The surface this binder covers is centered on a β-strand whose backbone edge is open to pairing. The strand offers mostly nonpolar side chains, including a tryptophan, and the loops at either end add a few charged and polar groups. A short helical stretch and part of a neighboring strand complete the patch. The target is a phytase-like domain-containing protein from Enterobacterales, and the binder is a nanobody, a single antibody domain that makes contact mainly through three loops, CDR1, CDR2 and CDR3. Residues are numbered straight along each chain.

Nothing here was measured: the structures are models, and each mutation was judged by comparing how a structure prediction model scored the interface with and without it.

Target sequence: MQSTLDIDGKSKKQARFTRLVSFDPATGKTAMYGYPIDGEAYSKNSDAKIGDIVAIDNQHLLLIEQGTNKNDAMRNLVYKVDLRPATELSAFDKPGDYPEFDDKKTLAQRGIKLAAKSLVVDLRQLGWQQEKAEGLALIDNRMLAVTNDNDFGVKAVMQNPVEGKKRKDYRVTDQGTLTVDDKPVATTIGLKPLKKPEVDSELWIVTLAEPLK

Starting nanobody: QVQLQESGGGLVQAGGSLKLSCTASGLTSDINAMGWFRQIARKKREFVASIILSIGYTNYLDSVKGRFIISRDDAKNTLYLQMNSLKPEDTAVYYCAAARVAIIRRDRMLADYWGQGTQVTVSS

Folding the sequences together gives this model.
């Protein structure tokens, strides 16, 4: 749940960005980064919702920003988010000091930078008609799955798996192919729907013109 | 340019079979589904069958399920529709289609590209 915050419940002031929280289960550490909402598109920044988030790697993710714009038209946008320029925000934990309410000039003066984002796909432009896109999965470097029903999803399956090897033994190259023990293998990754679609449920598979990495 | 060319249409008696072909050229890397639609005179095109290229998932219009079989030959960039147990109501112009978005759902495809069509006529 990654919507903008109303810090004290009494303020009518809208936060200008939201925090993305990462958790590293190996170390137990968290980190916080600012995600810039497309504020000019909405009547209120709280009209923007984060539909789903998926990691590309430790420094990049995909997320869905969606909501009704100023003109009552729905937005469903998939962004690639680059966390590398973003200031780690955990130290900003005191009321009255939250940078979410600073304008761009004040953020610059404080040396606070937000994550960068670039549009990957506009689902409405491709014909998406549901109010919400609720599920997002990265299939490979050029392929996404998007659904309006989180219970309807896809499962990655190994095709021609190497005998005696488990999923953890495979590595993915920058071209989306697989290796085992640093050697190319014939194994590929396919998709299997987890269950039949319901009447109003859709699973979209979108192939991108440009690779993500 | 994506170009789709159908062939294999013609006249056939009810109960007979016909195999349509669609040769594709210029497919871009973002094309993820191909399929068949048909159009009865003075009606809108209706979905017949589709295949998702990346995973091989097929879907069919209910009235053709069990009678029609979509398939493809990747080496020849050719999509097929094997039509068995044909009925007079299957008479239509059949169109090959390609799409950037693949949808796993009942009887639907968002076609971006179309072929010219091939006439199938089923006589009683």
């Amino acid at each position: 749940m990654q919507s903008t915050l109303d810090i004290d419940g009494k303020s009518k002031k809208q936060a200008r960005f939201t925090r993305l929280v990462s958790f590293d289960p190996a170390t137990g550490k968290t980190a916080m980064y600012g995600y810039p909402i497309d504020g000019e598109a909405y009547s209120k920044n709280s009209d923007a919702k984060i539909g789903d988030i998926v990691a590309i790697d430790n420094q990049h993710l995909l997320l869905i920003e969606q909501g009704t714009n100023k003109n009552d038209a729905m937005r469903n946008l998939v962004y690639k988010v680059d966390l590398r320029p973003a200031t780690e925000l955990s130290a900003f934990d005191k009321p009255g000091d939250y940078p979410e309410f600073d304008d761009k000039k004040t953020l610059a003066q404080r040396g606070i930078k937000l994550a960068a984002k670039s549009l990957v796909v506009d689902l409405r432009q491709l014909g998406w008609q549901q109010e919400k896109a609720e599920g997002l999965a990265l299939i490979d470097n050029r392929m996404l799955a998007v659904t309006n029903d989180n219970d309807f999803g896809v499962k990655a399956v190994m095709q021609n798996p190497v005998e005696g090897k488990k999923r953890k033994d495979y590595r993915v190259t920058d071209q989306g192919t697989l290796t085992v023990d640093d050697k190319p293998v014939a194994t590929t990754i396919g998709l299997k729907p987890l269950k039949k679609p319901e009447v109003d449920s859709e699973l979209w598979i979108v192939t991108l013109a440009e690779p993500l990495k | 340019q994506v170009q789709l060319q159908e062939s294999g249409g013609g006249l056939v008696q009810a109960g007979g079979s016909l195999k349509l072909s669609c040769t594709a050229s210029g497919l871009t890397s973002d094309i993820n589904a191909m399929g068949w639609f048909r159009q009865i005179a003075r009606k809108k095109r209706e979905f017949v069958a589709s295949i998702i290229l990346s995973i091989g998932y097929t879907n069919y219009l209910d009235s053709v399920k069990g009678r029609f079989i979509i398939s493809r030959d990747d080496a020849k960039n050719t999509l097929y529709l094997q039509m068995n147990s044909l009925k007079p109501e299957d008479t239509a112009v059949y169109y090959c289609a390609a799409a950037r978005v693949a949808i796993i759902r009942r009887d639907r495809m968002l076609a971006d590209y179309w072929g010219q069509g091939t006439q199938v006529t089923v006589s009683s």

In the starting model, CDR3 lay along the target strand. The binder's Ala102 and Ile104 paired backbone to backbone with the target's Ile205 and Leu203, while Val101, Ile103 and Leu110 rested against the target's Trp204. CDR1 reached the far end of the strand, near Thr207. Each round below changed one binder residue in the parent sequence, the best design up to that point.

## Round 1: Asn32→Thr

The mutation Asn32→Thr, in CDR1, was computed to be strongly favorable, and Thr32 entered the parent sequence. Asn32 had used its side chain to hydrogen-bond to the backbone of the target's Ile205 and to Thr207, which it also touched. Thr32 kept the bond to Thr207, exchanged the other for one to Thr207's backbone, and rested against Ile205. Elsewhere, the binder's Ser29 gained hydrogen bonds to Arg142 and Ala209, and Ile52 met Ile205. A likely reason is that threonine pairs a hydroxyl with a methyl group, which suits a spot that is part polar and part greasy.

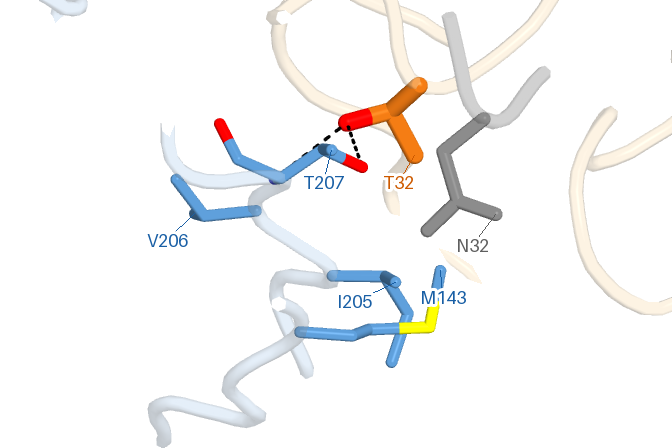
Close-up of Asn32→Thr, with the old side chain in gray, the new one in orange and the target's Met143, Ile205, Val206 and Thr207 in blue. Dashes in these pictures mark polar contacts in a single prediction; some don't hold up in repeat predictions, and the text doesn't count them.

## Round 2: Thr32→Ser

At the same CDR1 position, Thr32→Ser came out behind in the prediction, so Thr32 stayed. Serine retained both hydrogen bonds to the target's Thr207, one to its backbone and one to its side chain. What disappeared was the contact with Ile205. Two neighbors also lost contacts: Ile52 with Ile205, and Arg105 with Leu203. Serine is threonine without the methyl group, so the result suggests that the methyl contributes something the hydroxyl alone cannot.

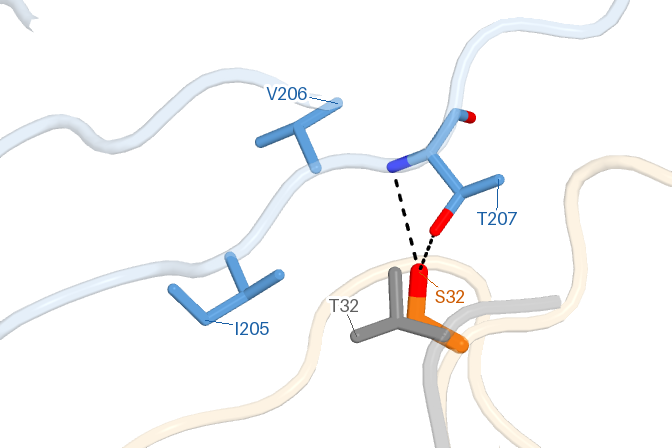
Close-up of Thr32→Ser beside the target's Ile205, Val206 and Thr207.

## Round 3: Ser29→Gly

Ser29→Gly, also in CDR1, was neither favored nor disfavored by the calculation, and the parent sequence was unchanged. Ser29 had bonded to the target's Arg142 through both its backbone and its side chain, and its side chain had also reached the backbone of Ala209. Glycine has no side chain, so only the backbone bond to Arg142 survived. The level result implies that serine's two side-chain hydrogen bonds were worth little in the model.

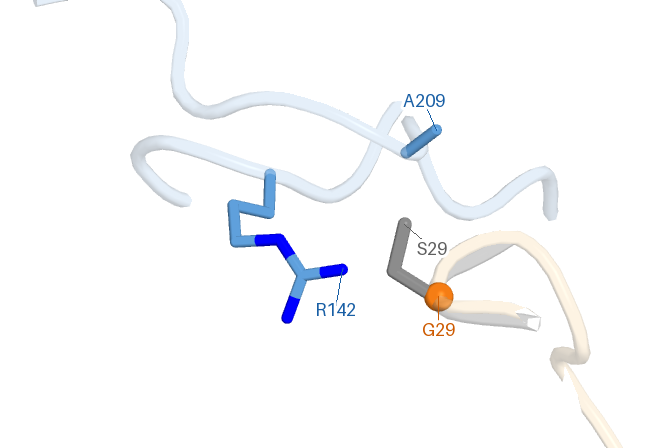
Close-up of Ser29→Gly near the target's Arg142 and Ala209, with the old binder laid onto the new pose.

## Round 4: Tyr57→Met

In CDR2, Tyr57→Met was expected to leave affinity about where it was, and Tyr57 was kept. The tyrosine had only grazed the target's Pro193, and methionine made no lasting contact at all. The nearby Ile52 also lost its contact with Ile205, with no visible penalty. Position 57 appears to sit at the margin of the interface, where replacing an aromatic ring with a flexible nonpolar chain matters little.

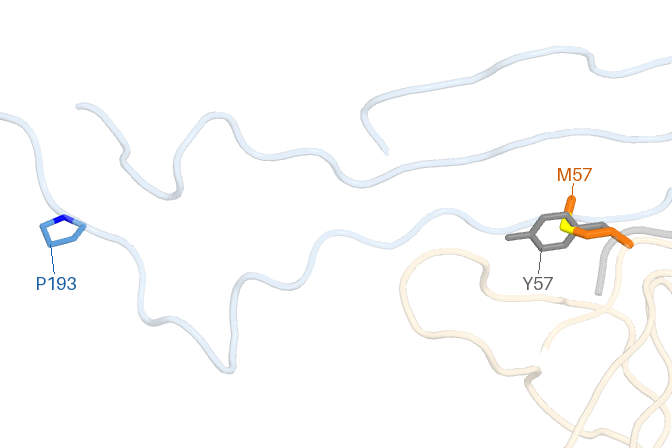
Close-up of Tyr57→Met near the target's Pro193.

## Round 5: Ile104→Gln

Ile104→Gln, in the middle of CDR3, was predicted to diminish binding severely, and it was not carried forward. In the parent sequence, Ile104 paired through its backbone with the target's Leu203, and its side chain lay against Leu203 and Ile205. With glutamine the model could not place the binder reliably, so there are no new contacts to interpret. The simplest inference is that a polar amide is a poor substitute for a greasy side chain facing two greasy neighbors.

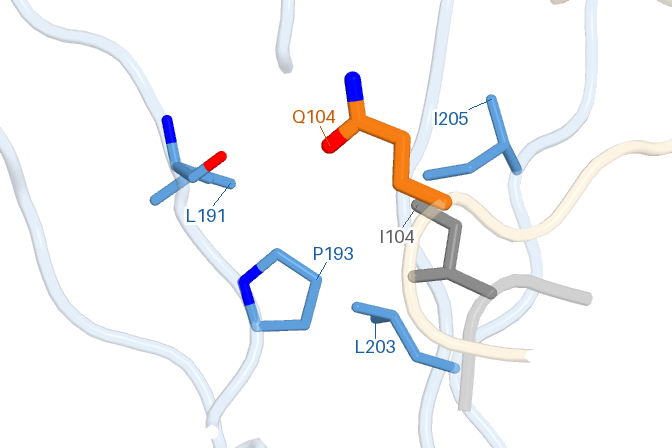
Close-up of Ile104→Gln, with the variant laid onto the earlier design's pose and the target's Leu191, Pro193, Leu203 and Ile205 drawn.

## Round 6: Asp30→Ile

The CDR1 mutation Asp30→Ile was disfavored by the calculation, and the aspartate remained. Both residues touched the target's Ala209, so the direct contact looked much the same. Around it, Ser29 lost its side-chain hydrogen bond to Ala209's backbone, Ile52 lost Ile205 and Arg105 lost Leu203, while Ser54 gained a contact with Met143. Isoleucine is bulkier than aspartate and carries no charge. Either difference could be responsible, and this round alone cannot separate them.

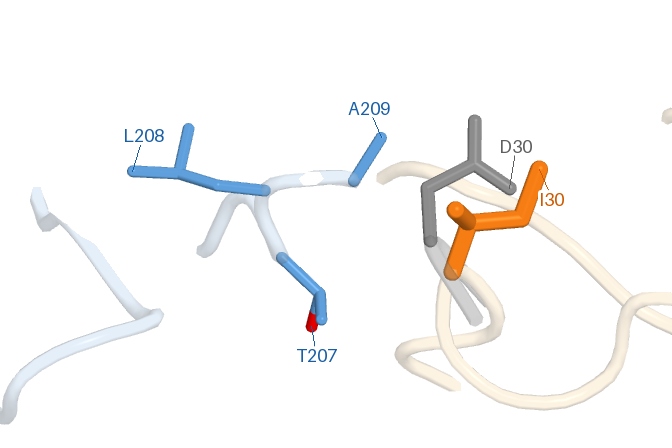
Close-up of Asp30→Ile near the target's Thr207, Leu208 and Ala209.

## Round 7: Asp30→Glu

With Asp30→Glu, which keeps the negative charge but lengthens the side chain, affinity was again expected to fall, and Asp30 stayed in place. Glutamate touched Ala209 just as aspartate had, and no other contact was seen to change. The listed contacts therefore do not account for the drop. Since the charge was preserved, charge alone is evidently not enough here, and the extra length is a reasonable suspect.

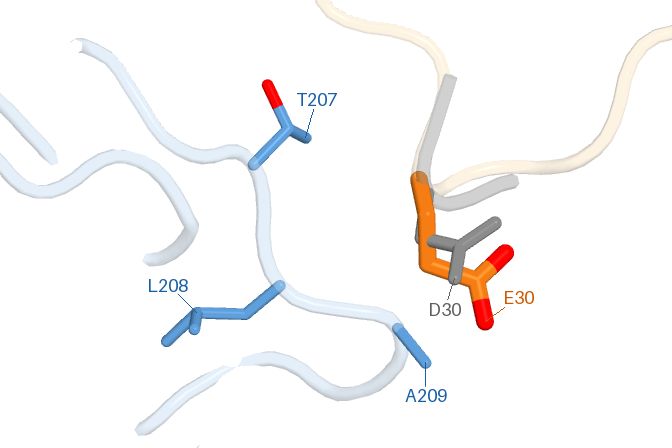
Close-up of Asp30→Glu near the target's Thr207, Leu208 and Ala209.

## Round 8: Asp30→Tyr

A third mutation at this position, Asp30→Tyr, was computed to be highly unfavorable, and the parent sequence again kept its aspartate. The modelled complex was too uncertain for its contacts to be read, so whatever tyrosine did beside Ala209 remains unknown. Isoleucine, glutamate and tyrosine are all larger than aspartate, and all three fell behind, the largest by the widest margin. That pattern fits a site with limited room.

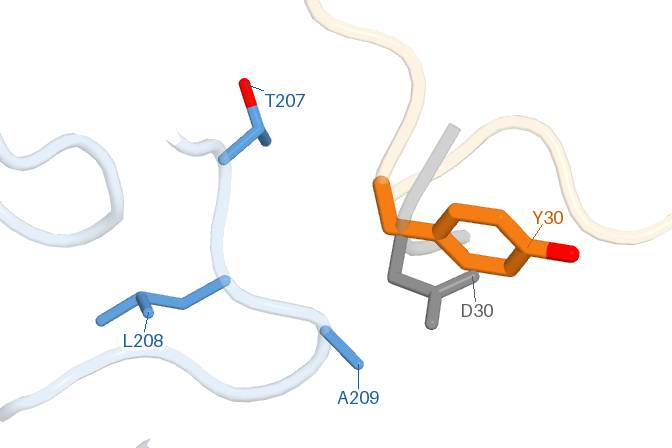
Close-up of Asp30→Tyr near the target's Thr207, Leu208 and Ala209.

## Round 9: Ser29→Arg

Ser29→Arg, back in CDR1, was predicted to boost binding, and Arg29 joined Thr32 in the parent sequence. The backbone hydrogen bond to the target's Arg142 persisted, as did a side-chain bond to the backbone of Ala209. Serine's side-chain bond to Arg142 was lost, leaving two positive charges close together, which is normally a cost. Arg105 also gave up its contact with Leu203. In return, the longer side chain lay against Ala209, and that added reach may have outweighed the repulsion.

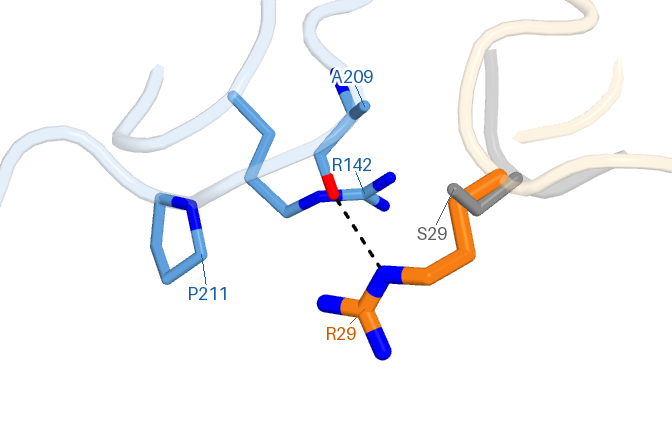
Close-up of Ser29→Arg near the target's Arg142, Ala209 and Pro211.

## Round 10: Ile103→Phe

In CDR3, Ile103→Phe came out behind in the prediction, and Ile103 was retained. Isoleucine had rested on the target's Trp204. Phenylalanine did the same and also touched Glu202, while the binder's Arg108 formed a salt bridge with Glu202. On paper the interface had gained contacts, so they do not explain the decline. The larger, flat ring may simply fit less well than the compact isoleucine.

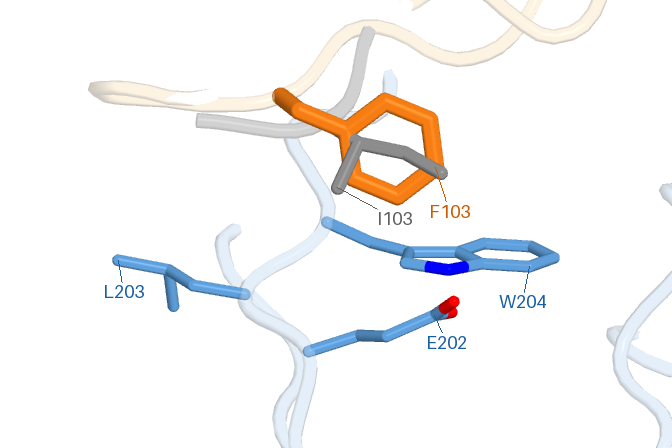
Close-up of Ile103→Phe near the target's Glu202, Leu203 and Trp204, with the old binder laid onto the new pose.

## Round 11: Arg106→Pro

Arg106→Pro, further along CDR3, made no real difference to the computed affinity, and the parent sequence kept its arginine. At this stage Arg106 made only slight contact with the target's Asp200, Ser201 and Glu202, and proline brushed Ser201 and Glu202 just as lightly. Nearby, Arg105 gained a backbone-to-backbone hydrogen bond with Leu203, and Arg108 a salt bridge with Glu202. Those additions brought no overall gain. The arginine's charge seems to have been doing little in this model.

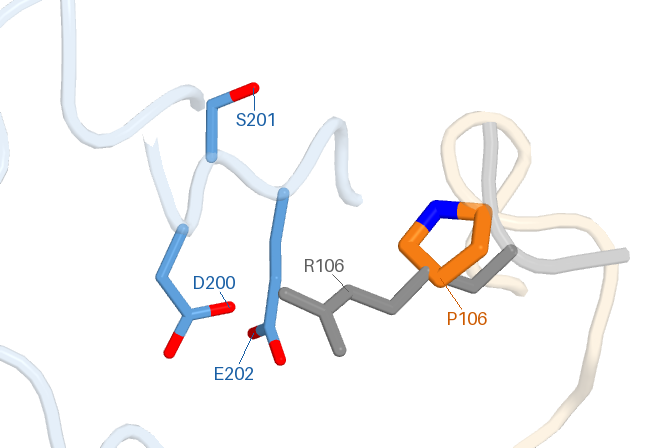
Close-up of Arg106→Pro near the target's Asp200, Ser201 and Glu202.

## Round 12: Val101→Ile

The CDR3 mutation Val101→Ile, which adds a single carbon, was strongly disfavored by the calculation, so Val101 stayed. Valine had lain against the target's Leu126 and Trp204. Isoleucine kept both contacts and added Val206, but the neighboring Arg100 lost its contact with Leu126. So large a drop from so small an enlargement suggests a tight fit, in which extra greasy surface does not pay for the disturbance it causes.

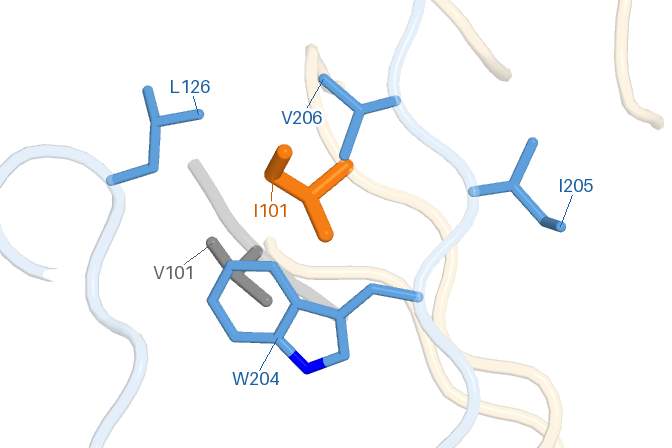
Close-up of Val101→Ile near the target's Leu126, Trp204, Ile205 and Val206.

## Round 13: Arg29→Trp

Arg29→Trp, at the CDR1 position changed in round 9, was expected to reduce affinity sharply, and Arg29 was kept. Tryptophan lay against both Arg142 and Ala209, yet the backbone hydrogen bond to Arg142 and the side-chain bond to Ala209's backbone were both gone. Ile52 also lost its contact with Ile205. Coverage of Ala209 is therefore not sufficient by itself. A bulky aromatic group probably cannot settle here without giving up the polar contacts.

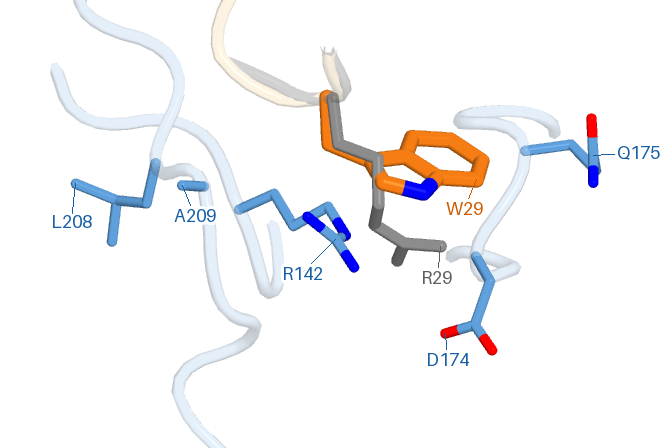
Close-up of Arg29→Trp near the target's Arg142, Asp174, Gln175, Leu208 and Ala209, with the old binder laid onto the new pose.

## Round 14: Leu110→Phe

Toward the end of CDR3, Leu110→Phe was computed to be unfavorable, and the leucine remained. Both side chains rested on the target's Trp204, and no other contact was seen to change, so the contacts offer no explanation. As with Ile103→Phe, an aromatic ring beside this tryptophan brought no predicted advantage over a branched nonpolar side chain. The ring's greater size is a plausible cause, though not a demonstrated one.

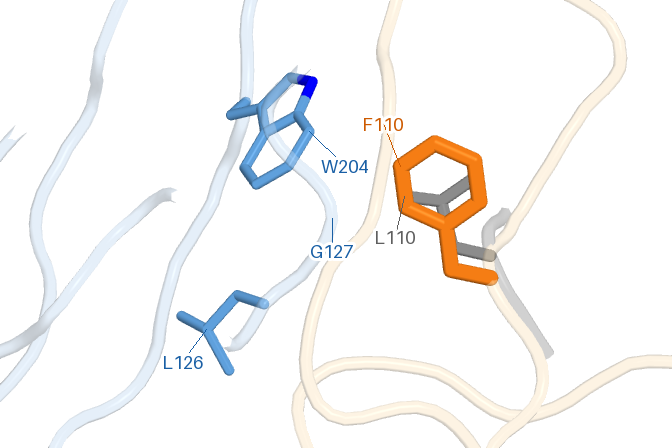
Close-up of Leu110→Phe near the target's Leu126, Gly127 and Trp204.

## Round 15: Arg105→Asn

Arg105→Asn, in CDR3, came out ahead in the prediction, and Asn105 joined Thr32 and Arg29 in the parent sequence. Arg105 had done little more than graze the target's Phe152 and Pro193. The asparagine side chain instead hydrogen-bonded to the backbone of Ser201 and Leu203, and it lay against Glu202 and Leu203. Arg108 also formed a salt bridge with Glu202. The likely reason is that a short, polar amide is well matched to exposed backbone groups that the long arginine had passed by.

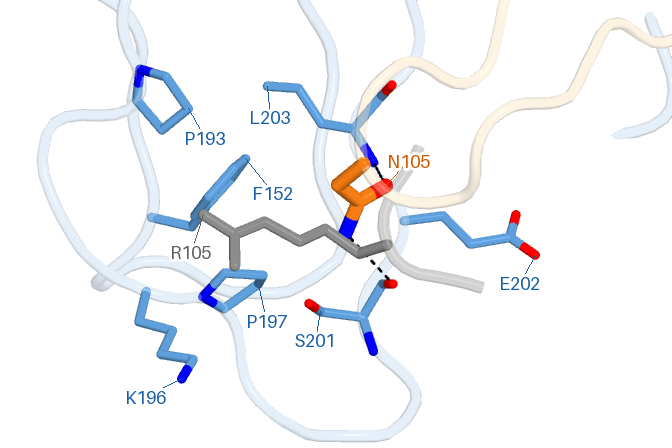
Close-up of Arg105→Asn near the target's Phe152, Pro193, Lys196, Pro197, Ser201, Glu202 and Leu203.

## Round 16: Tyr57→Thr

Tyr57→Thr, in CDR2, was predicted neither to boost nor to diminish binding, and Tyr57 was left as it was. In the current parent sequence the tyrosine had no stable contact with the target, and threonine had none either. With nothing made or broken, a flat result is what one would expect.

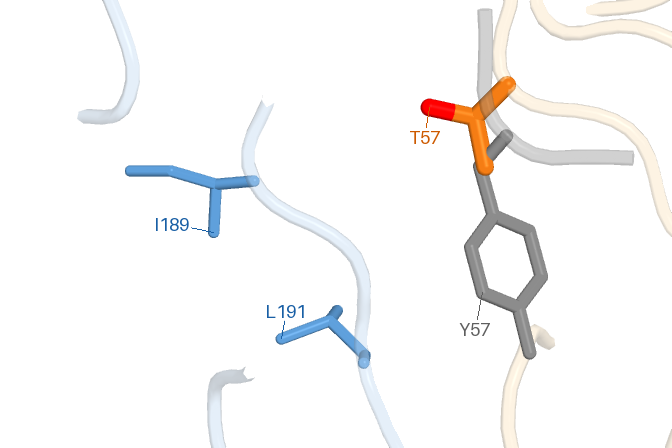
Close-up of Tyr57→Thr near the target's Ile189 and Leu191.

## Round 17: Tyr57→Asp

The calculation was likewise indifferent to Tyr57→Asp, and the parent sequence did not change. Aspartate touched the target's Gly190, a contact tyrosine had lacked, while Ile52 lost its contact with Ile205. Neither shift moved the prediction noticeably. Nonpolar, polar and charged replacements had now all been tolerated at position 57, which fits a side chain that contributes little to the modelled interface.

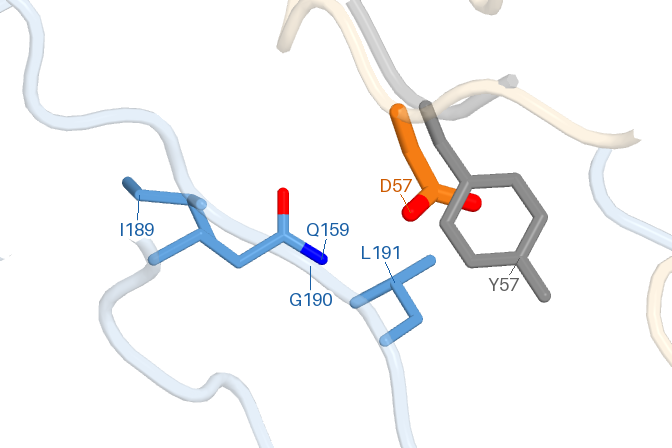
Close-up of Tyr57→Asp near the target's Gln159, Ile189, Gly190 and Leu191.

## Round 18: Ile52→Trp

Ile52→Trp, also in CDR2, was expected to reduce affinity, and Ile52 was kept. Both residues lay against the target's Ile205, so the direct contact survived the change. The losses were in CDR3, where Arg106 no longer touched Asp200 and Arg108 lost its salt bridge with Glu202. Tryptophan's bulk may have shifted the binder slightly, but the contacts alone do not prove it.

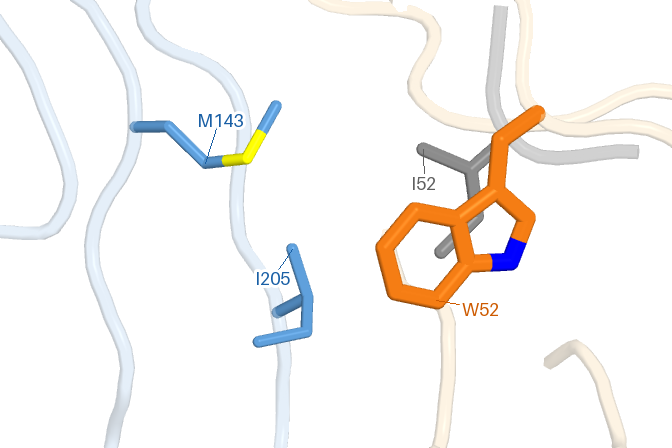
Close-up of Ile52→Trp near the target's Met143 and Ile205.

## The final design

The best design overall was the parent sequence from round 15, carrying Ser29→Arg, Asn32→Thr and Arg105→Asn. It was predicted to bind far better than the starting nanobody, and its interface was modelled with confidence. Arg106, which had made only slight contact in round 11, now formed a salt bridge with the target's Asp200 and hydrogen bonds to the backbone of Val199, Asp200 and Ser201. Proline was not retried in this setting, so its earlier neutral result may no longer apply.

Final nanobody: QVQLQESGGGLVQAGGSLKLSCTASGLTRDITAMGWFRQIARKKREFVASIILSIGYTNYLDSVKGRFIISRDDAKNTLYLQMNSLKPEDTAVYYCAAARVAIINRDRMLADYWGQGTQVTVSS

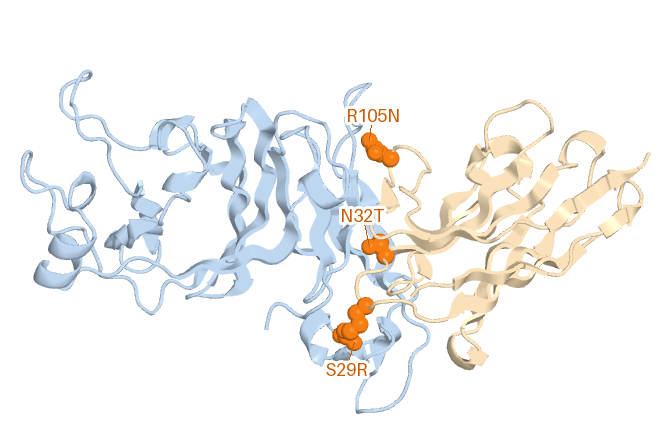
The whole final complex, with the target in pale blue, the binder in pale orange and the side chains that differ from the start shown as orange spheres.

## What this target wants from a binder

The predictions favor a CDR3 that pairs with the target strand through the backbones of Ala102 and Ile104 while filling the greasy surface with compact nonpolar side chains. Position 104 calls for a nonpolar residue, as glutamine was heavily penalized. Position 101 favors valine, and even one more carbon was costly. At 103 and 110, beside the target's Trp204, isoleucine and leucine were preferred to phenylalanine. At 105, a short amide that can reach the backbone of Ser201 and Leu203 was favored over a long arginine.

In CDR1, position 32 favors threonine, with its hydroxyl near Thr207 and its methyl near Ile205; both serine and asparagine ranked lower. Position 30 favors the small, acidic aspartate, and every larger replacement lost ground, including one that kept the charge. Position 29 favors arginine despite the nearby Arg142. Serine and glycine were about equal there, and tryptophan was much worse.

In CDR2, isoleucine was preferred to tryptophan at 52, whereas 57 tolerated everything tried and could be used to adjust other properties.

What to avoid is mainly bulk: every aromatic residue introduced in this run was predicted to weaken binding. A longer list of contacts is also an unreliable guide, since several mutations added contacts and still gained nothing. These are lessons about a model's preferences, and only experiments can show whether any of these nanobodies binds.